The target was a DUF3489 domain-containing protein from Alphaproteobacteria.

Target sequence: MAKAAKTTNPETLAKEDAPTPKGPRVTKQQIMIDMLSRPEGATIEELAEATQWLGHTVRGAMSGALKKKLGLTITSEKEDPRGRVYRLT

Starting nanobody, numbered sequentially along its chain: QVQLVESGGGVVQPGRSLRLSCAASGSTSGILVMGWYRQAPGKQRELVASIYWGVGIANYADSVKGRFTISRDNSKNTMYLQMNSLKPEDTAVYYCYARDSDGDDPDYEEFYDYWGQGTQVTVSS

This is the structural model for those sequences.
């Protein structure tokens, strides 16, 4: 027993499956890389908000996916009032 | 599910401005990124601008940097594209795009992509 979406009309929906877009695919990992690559860097809180991960998940992704798997070097400094700011080198 | 409603397209002379809007509705709490793509006749769809929804960081294609500005209003779940100094080569159908995220396992990311119906922008004398 299938549930049709509420949309107006099946023909309207069936016409256009969006073509696959050209360009970079946006993953949570790529969002972290992009934020850490900027001169302003990112705090754990900012990364968590951007990825919708908890802070400990963000830390795990930095150590696992970014540092170990991709071999990226991440540094950090305390920068008042923002807090500890992480950056890729 | 996320629904995207675009507005603001039209026909304008070169050098003029347009502002596109895209309102997101439905289950929007998981939106990770929103953006604008465009497709000109005979060309592939290309990224114009995107914005990371939680932090407001914007990205632009080289061809529009300095002329276009993407912005967001999170309280209205609405994204905007301010297009200044329009050129004939900006003529295209502009599509609103959103990527929704499901799950918080960094080793297994799963995404849902949503597209608007498109709005025509025509820049011609």
């Amino acid at each position: 027993m299938a549930k049709a979406a509420k949309t107006t009309n099946p023909e309207t929906l069936a016409k256009e499956d969006a073509p696959t877009p050209k360009g970079p695919r946006v993953t949570k990992q790529q969002i972290m890389i992009d934020m850490l690559s900027r001169p302003e860097g990112a705090t754990i809180e900012e990364l968590a908000e951007a990825t919708q991960w908890l802070g400990h998940t963000v830390r795990g992704a930095m150590s696992g996916a970014l540092k170990k798997k991709l071999g990226l070097t991440i540094t950090s400094e305390k920068e008042d009032p923002r807090g500890r700011v992480y950056r890729l080198t | 599910q996320v629904q995207l409603v675009e507005s603001g397209g039209g026909v304008v002379q070169p050098g003029r401005s347009l502002r596109l809007s895209c309102a997101a509705s439905g289950s929007t709490s998981g939106i990770l990124v929103m953006g604008w793509y465009r497709q000109a006749p005979g060309k592939q769809r290309e990224l114009v601008a995107s914005i990371y929804w939680g932090v407001g960081i914007a990205n632009y294609a080289d061809s529009v940097k300095g002329r276009f500005t993407i912005s967001r209003d999170n309280s209205k779940n609405t994204m905007y594209l301010q297009m200044n100094s329009l050129k004939p080569e900006d003529t295209a159908v502009y599509y609103c795009y959103a990527r929704d995220s499901d799950g918080d396992d960094p080793d297994y990311e799963e995404f849902y992509d949503y597209w608007g119906q498109g709005t025509q922008v025509t820049v011609s004398s």

All structures and outcomes described here were predicted by computation, and none was measured in an experiment.

The swap R99E appeared to lower predicted affinity relative to the starting design, the first baseline. Arg99, in the binder's CDR3, had donated a hydrogen bond to the backbone of target Val26. Glutamate reversed the charge and could not donate that bond, although the variant was not placed reliably enough to establish a cause.

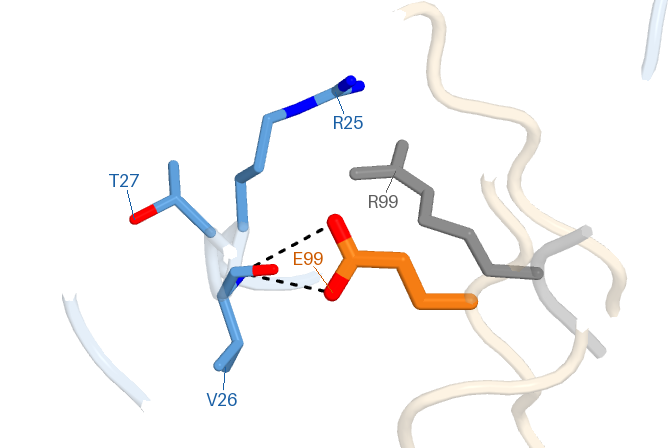
R99E beside target Arg25, Val26 and Thr27, with the old side chain gray, the new one orange and target residues blue. Dashes in these pictures mark polar contacts in a single prediction; a bond that most other predictions lack is treated as absent in the text.

Predicted binding by the R99Y variant trailed the baseline by a wide margin. No dependable pose emerged, but a rigid aromatic ring may have fitted poorly where flexible arginine had reached target Val26.

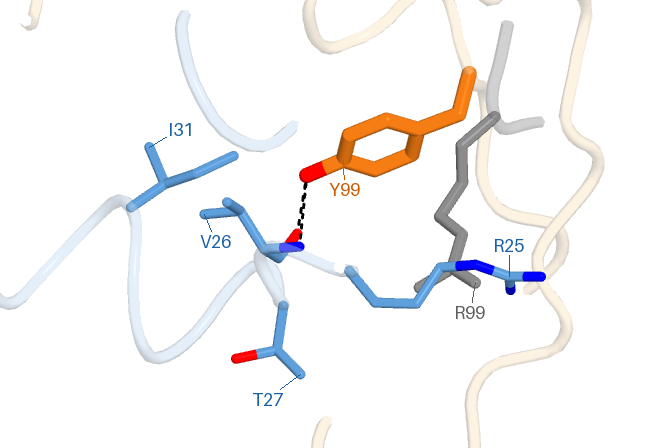
R99Y with target Arg25, Val26, Thr27 and Ile31.

Relative to the baseline, the S101N and E109N variant was expected to bind worse. Both original CDR3 residues had engaged target Lys28: Ser101 formed a hydrogen bond with it, while Glu109 lay against it and bonded to its backbone. Losing a negative charge near lysine may have hurt, but the new contacts were uncertain and neither swap could be blamed alone.

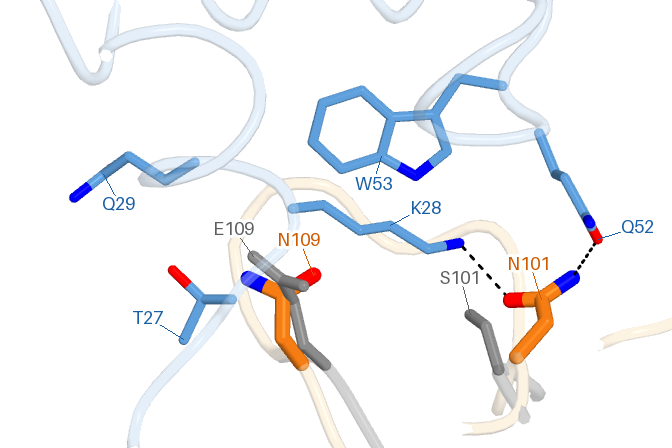
S101N and E109N around target Lys28, Gln52 and Trp53.

With F111I, the modelled interaction suffered. Phe111 in CDR3 had rested against target Thr27. The smaller, branched isoleucine could not be positioned with confidence, but it plausibly covered that surface less well than a flat ring.

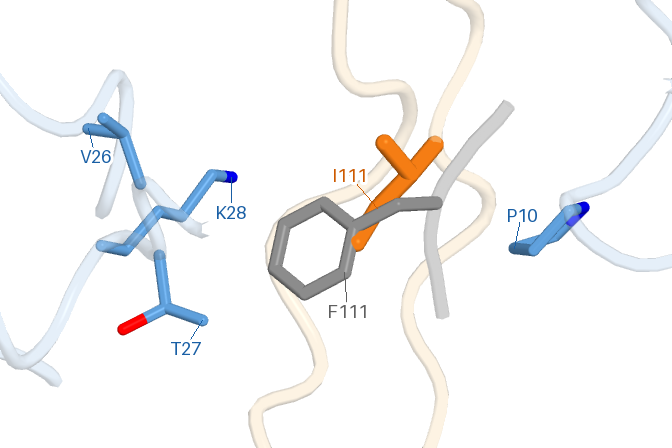
F111I near target Val26, Thr27 and Lys28.

R99T seemed to leave predicted affinity lower. Threonine was probably too short to reproduce the binder's hydrogen bond to target Val26, though no reliable structure showed whether that loss was responsible.

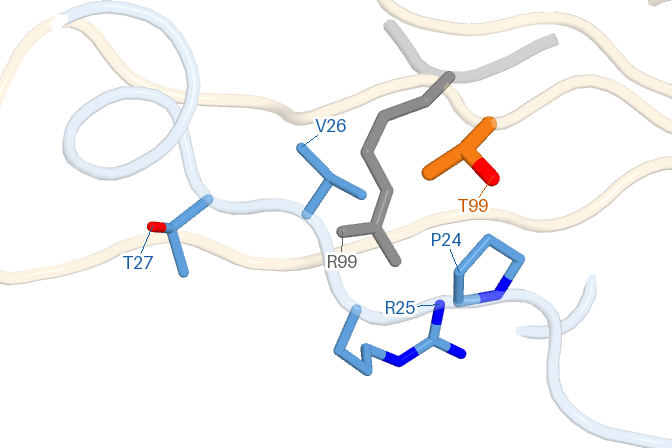
R99T alongside target Pro24 through Thr27.

Computed binding by the I31R and S101E variant fell short of the baseline. Binder Ile31, in CDR1, had bonded to target Gln52 through its backbone, which arginine could in principle also do. Glutamate at binder position 101 offered a charge complementary to target Lys28, but was longer than the serine bonded there. The pose was unresolved, as was each swap's contribution.

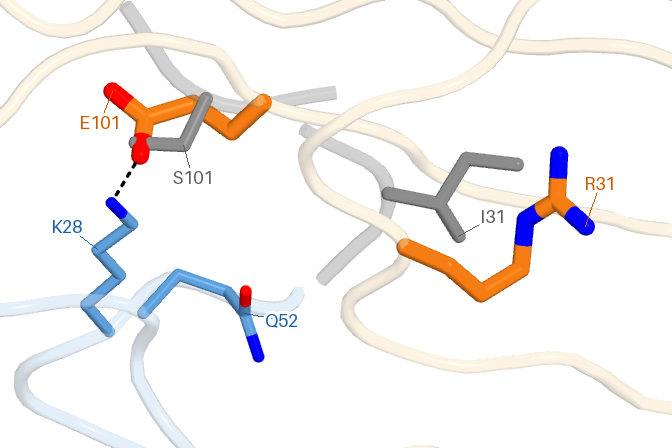
I31R and S101E with target Lys28 and Gln52.

Compared with the baseline, S101V was predicted to bind worse. Valine lacked the hydroxyl with which binder Ser101 had bonded to target Lys28. Although the new geometry was uncertain, this single swap suggested that a small polar residue suited the site.

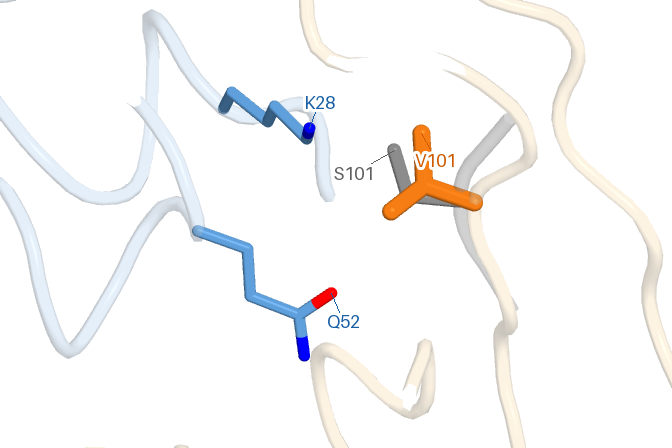
S101V laid onto the earlier design's pose, near target Lys28 and Gln52.

With G30Y, the modelled interaction was essentially unaffected, and the swap was not kept. Like glycine, tyrosine at this CDR1 position only grazed target Gln52. The pose shifted and binder Asp107 gained a salt bridge to target Lys69, without evident net benefit.

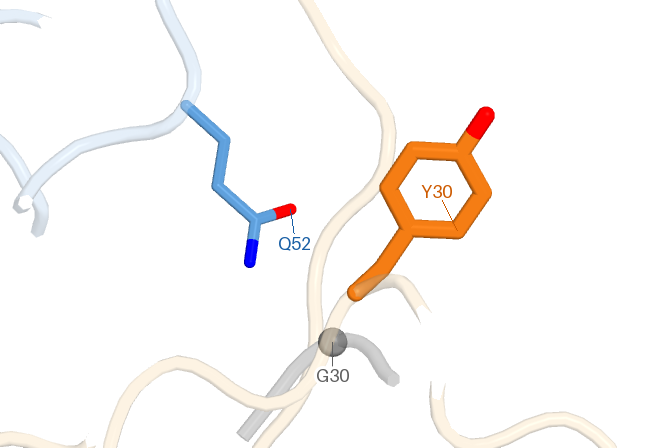
G30Y beside target Gln52.

Together, Y52L and D104S appeared to leave predicted affinity about where it was, and the baseline stood. In CDR2, Tyr52 had contacted target Val26, Ile31 and Asp34, with a hydrogen bond to the last; leucine lost that bond and lay against target Ile31 and Met35. In CDR3, Asp104 had leaned on target Trp53, whereas serine only skimmed Trp53 and Thr57. A shift in pose brought binder Val55 against target Glu49, perhaps offsetting the losses.

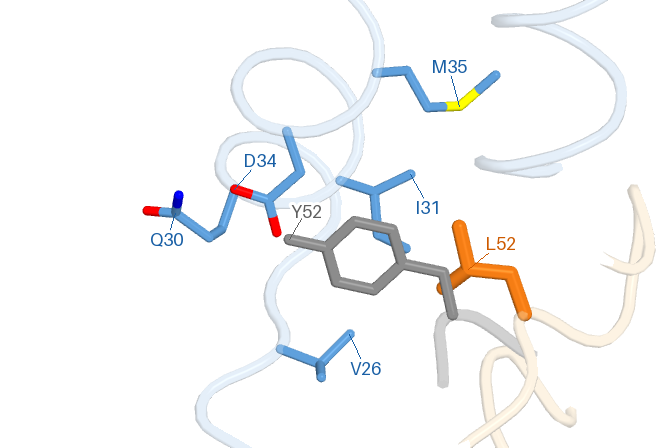
Y52L among target Val26, Ile31, Asp34 and Met35.

Predicted binding by the L32F and F111Y variant surpassed the baseline, and both swaps were carried forward. In CDR1, Phe32 kept leucine's contacts with target Lys28 and Ile31 but lost Thr51. Binder Tyr111 stayed against target Thr27 and added a hydrogen bond to the Lys28 backbone. As the pose shifted, binder Pro106 reached target Ala61 and binder Asp107 paired with target Lys69, while binder Gly103 lost its backbone bond to target Lys28. Either swap could have supplied the gain.

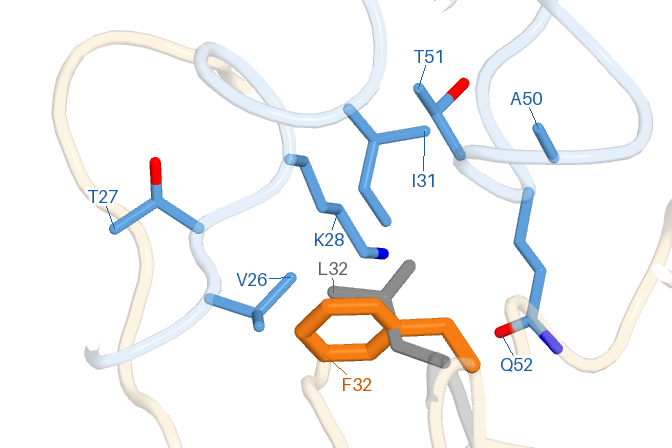
L32F with target Lys28, Ile31, Thr51 and their neighbors.

Relative to the new baseline, the V33R and Y52L variant was expected to bind far worse, and it had no credible pose. Val33 in CDR1 had touched target Val26, a nonpolar partner ill suited to a large, charged arginine. Y52L removed the hydroxyl that bonded to target Asp34, but had been tolerated in a different background, so suspicion fell tentatively on V33R.

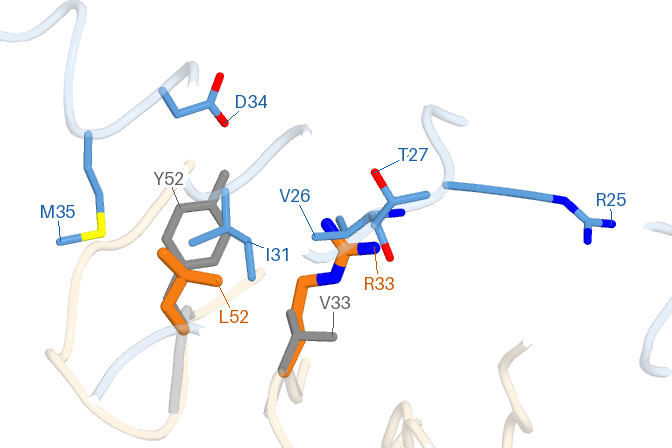
V33R and Y52L laid onto the earlier design's pose, near target Val26, Ile31 and Asp34.

The reversion Y111F left the modelled interaction about the same, and Tyr111 stayed in the baseline. Phenylalanine kept the contact with target Thr27, lost the bond to Lys28 and formed a backbone bond with target Thr7. Binder Glu109 gained bonds to the backbone of target Lys28 and Gln29, while binder Asp104 released target Trp53 and Leu54. The hydroxyl thus seemed dispensable, pointing to L32F as the main source of the earlier gain, perhaps through broader nonpolar packing.

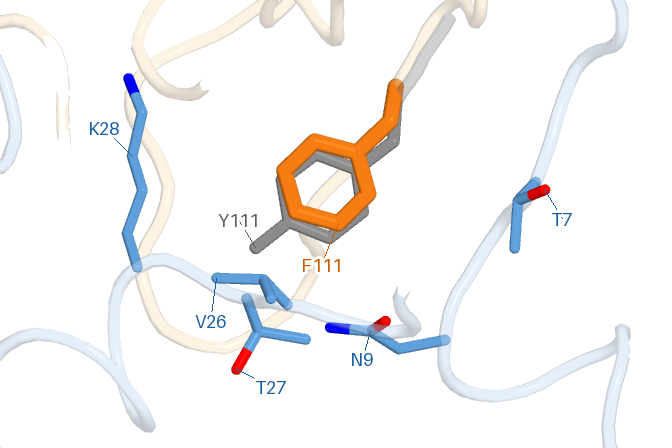
Y111F near target Thr7, Thr27 and Lys28.

R99V with G103M seemed to leave predicted affinity little changed, and neither was kept. Valine gave up arginine's hydrogen bond and scarcely reached target Val26, while CDR3 position 103 remained marginal to target Lys28 and Trp53. Binder Tyr52 gained contact with target Met35, and binder Asn59 bonded to target Arg38. These gains may have balanced the losses, which included binder Asp104's contacts with target Trp53, Leu54 and Thr57.

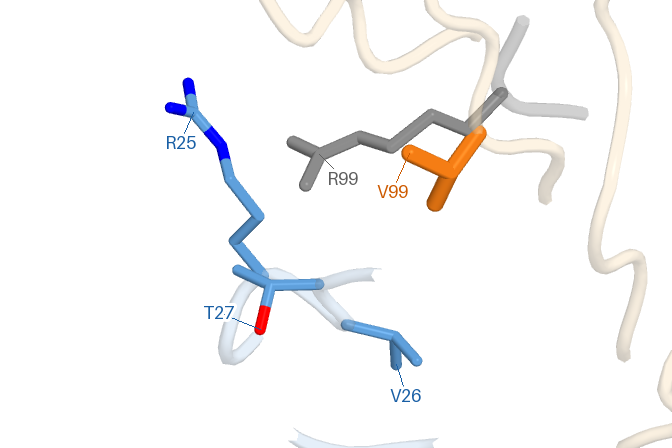
R99V beside target Arg25, Val26 and Thr27.

Computed binding by the R99M variant exceeded that of the baseline, which it replaced. Methionine traded the hydrogen bond to target Val26 for packing against that residue, a role that plausibly suited its flexible, nonpolar chain. In CDR2, Tyr52, Val55 and Asn59 gained contacts with target Met35, Glu46 and Arg38, respectively. Binder Val33 lost touch with target Val26, and the salt bridge to target Lys69 disappeared.

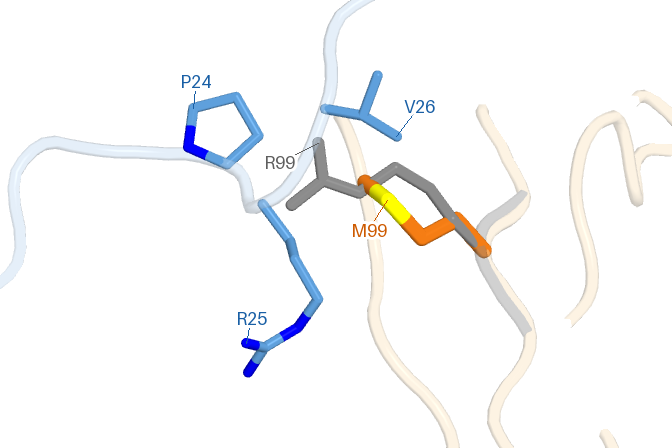
R99M with target Pro24, Arg25 and Val26, the old binder laid onto the new pose.

Against this baseline, P106H was predicted to bind far worse. Pro106 in CDR3 had nestled against target Trp53 and Thr57. Proline both stiffens a loop and sits well on aromatic rings, and the larger, polar histidine may have disrupted either role, though its placement was uncertain.

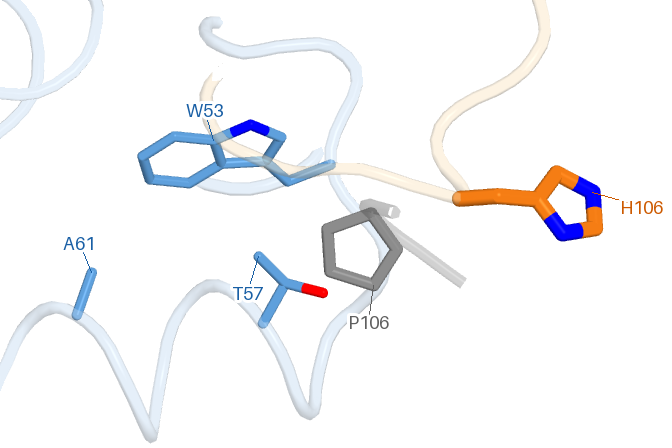
P106H near target Trp53, Thr57 and Ala61.

With V55F, the modelled interaction suffered greatly. Val55 in CDR2 had fitted against Glu46, Glu49 and Ala50 on a target helix. No trustworthy pose was obtained, but there was probably too little room for a phenyl ring.

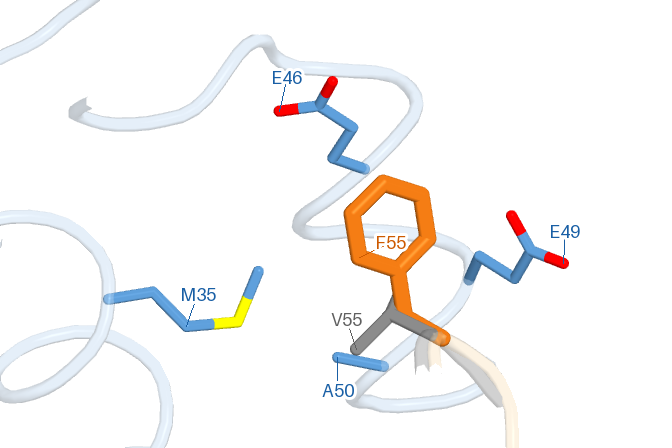
V55F laid onto the earlier design's pose, with target Met35, Glu46, Glu49 and Ala50.

G30L with M99Q appeared to lower predicted affinity. Binder Leu30 only brushed target Gln52, as glycine had. Binder Gln99 kept the packing against target Val26 and added a bond to its backbone, while binder Val33 and Tyr111 gained contacts with target Val26 and Arg25, respectively. These added contacts did not explain the decline.

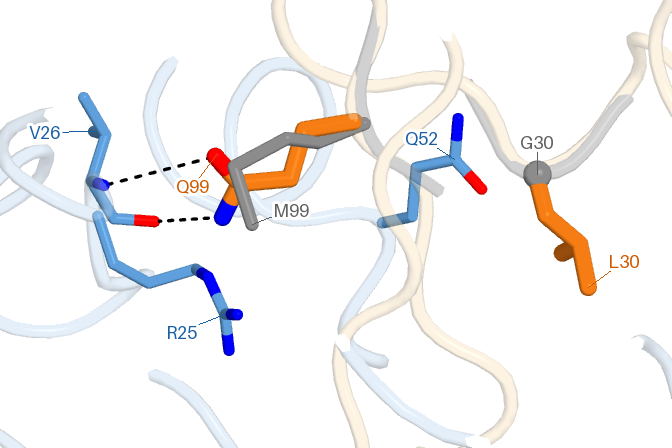
G30L and M99Q with target Arg25, Val26 and Gln52, the old binder laid onto the new pose.

Predicted binding by the P106Q and Y111L variant fell far behind the baseline, with no clear pose. The binder lost both the proline facing target Trp53 and Thr57 and the aromatic ring spanning target Pro24, Thr27 and Lys28. Earlier single swaps suggested that either loss could have mattered.

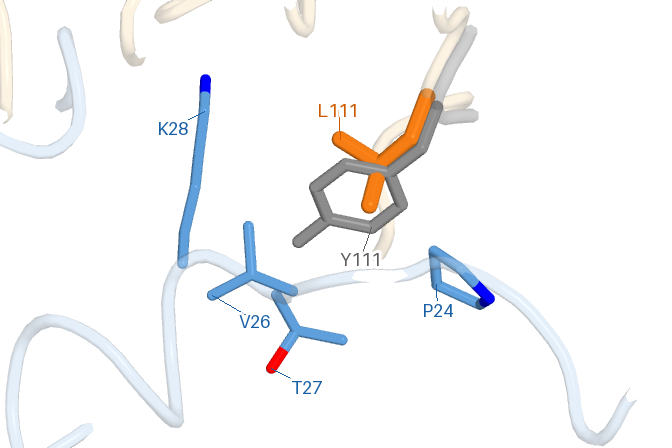
Y111L laid onto the earlier design's pose, near target Pro24, Val26, Thr27 and Lys28.

Relative to the baseline, the I31R and F32Y variant was expected to bind far worse. Tyrosine added a hydroxyl where binder Phe32 had pressed against target Lys28 and Ile31, possibly burying a polar group without a partner. However, I31R, at the position whose backbone bonded to target Gln52, had also featured in an earlier setback. Without a reliable pose or single swaps, the cause remained open.

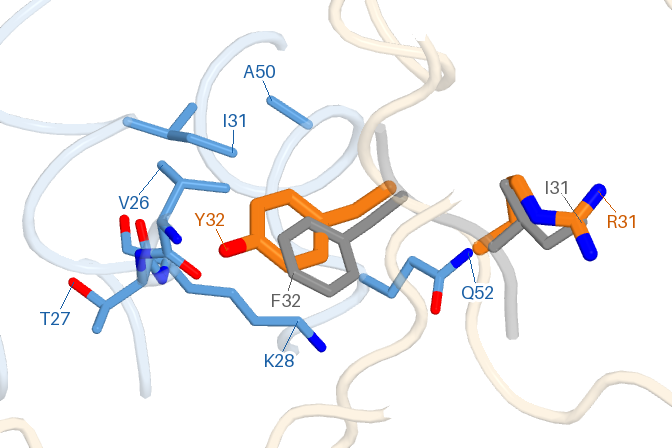
I31R and F32Y laid onto the earlier design's pose, near target Lys28, Ile31 and Gln52.

The best design overall carried L32F, R99M and F111Y. It was predicted to bind far better than the starting nanobody, and its interface was modelled with moderate confidence.

Final sequence: QVQLVESGGGVVQPGRSLRLSCAASGSTSGIFVMGWYRQAPGKQRELVASIYWGVGIANYADSVKGRFTISRDNSKNTMYLQMNSLKPEDTAVYYCYAMDSDGDDPDYEEYYDYWGQGTQVTVSS

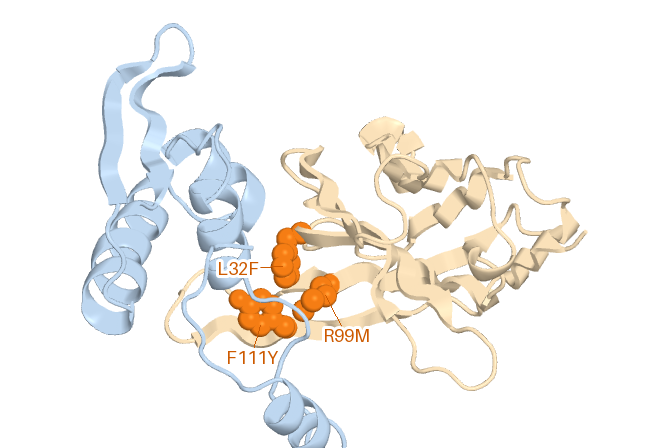
The whole final complex, with the target pale blue, the binder pale orange and the side chains changed by L32F, R99M and F111Y as orange spheres.

For this target, the predictions favored nonpolar packing along its Pro24 to Ile31 stretch. The binder supplied this with phenylalanine at position 32, flexible methionine at 99 and an aromatic ring, phenylalanine or tyrosine, at 111. Compact Val55 against the target's Glu46 to Ala50 helix and Pro106 against its Trp53 were also preferred. Polar contacts completed the modelled interface: small Ser101 and acidic Glu109 held target Lys28, and the CDR1 backbone bonded to target Gln52. Binder Tyr52, Asn59 and Asp113 met target Asp34, Arg38 and Arg25, respectively, although their individual worth was not isolated.

The predictions disfavored a bulky ring at binder position 55, replacement of Pro106 or Ser101, an aliphatic residue at 111, and glutamate, threonine or especially tyrosine at 99. Arginine at 31 or 33 and tyrosine at 32 were also suspect, though tried only alongside other swaps. Larger side chains at the marginal positions 30 and 103 brought no evident benefit, and an extra hydrogen bond was no guarantee of better predicted binding.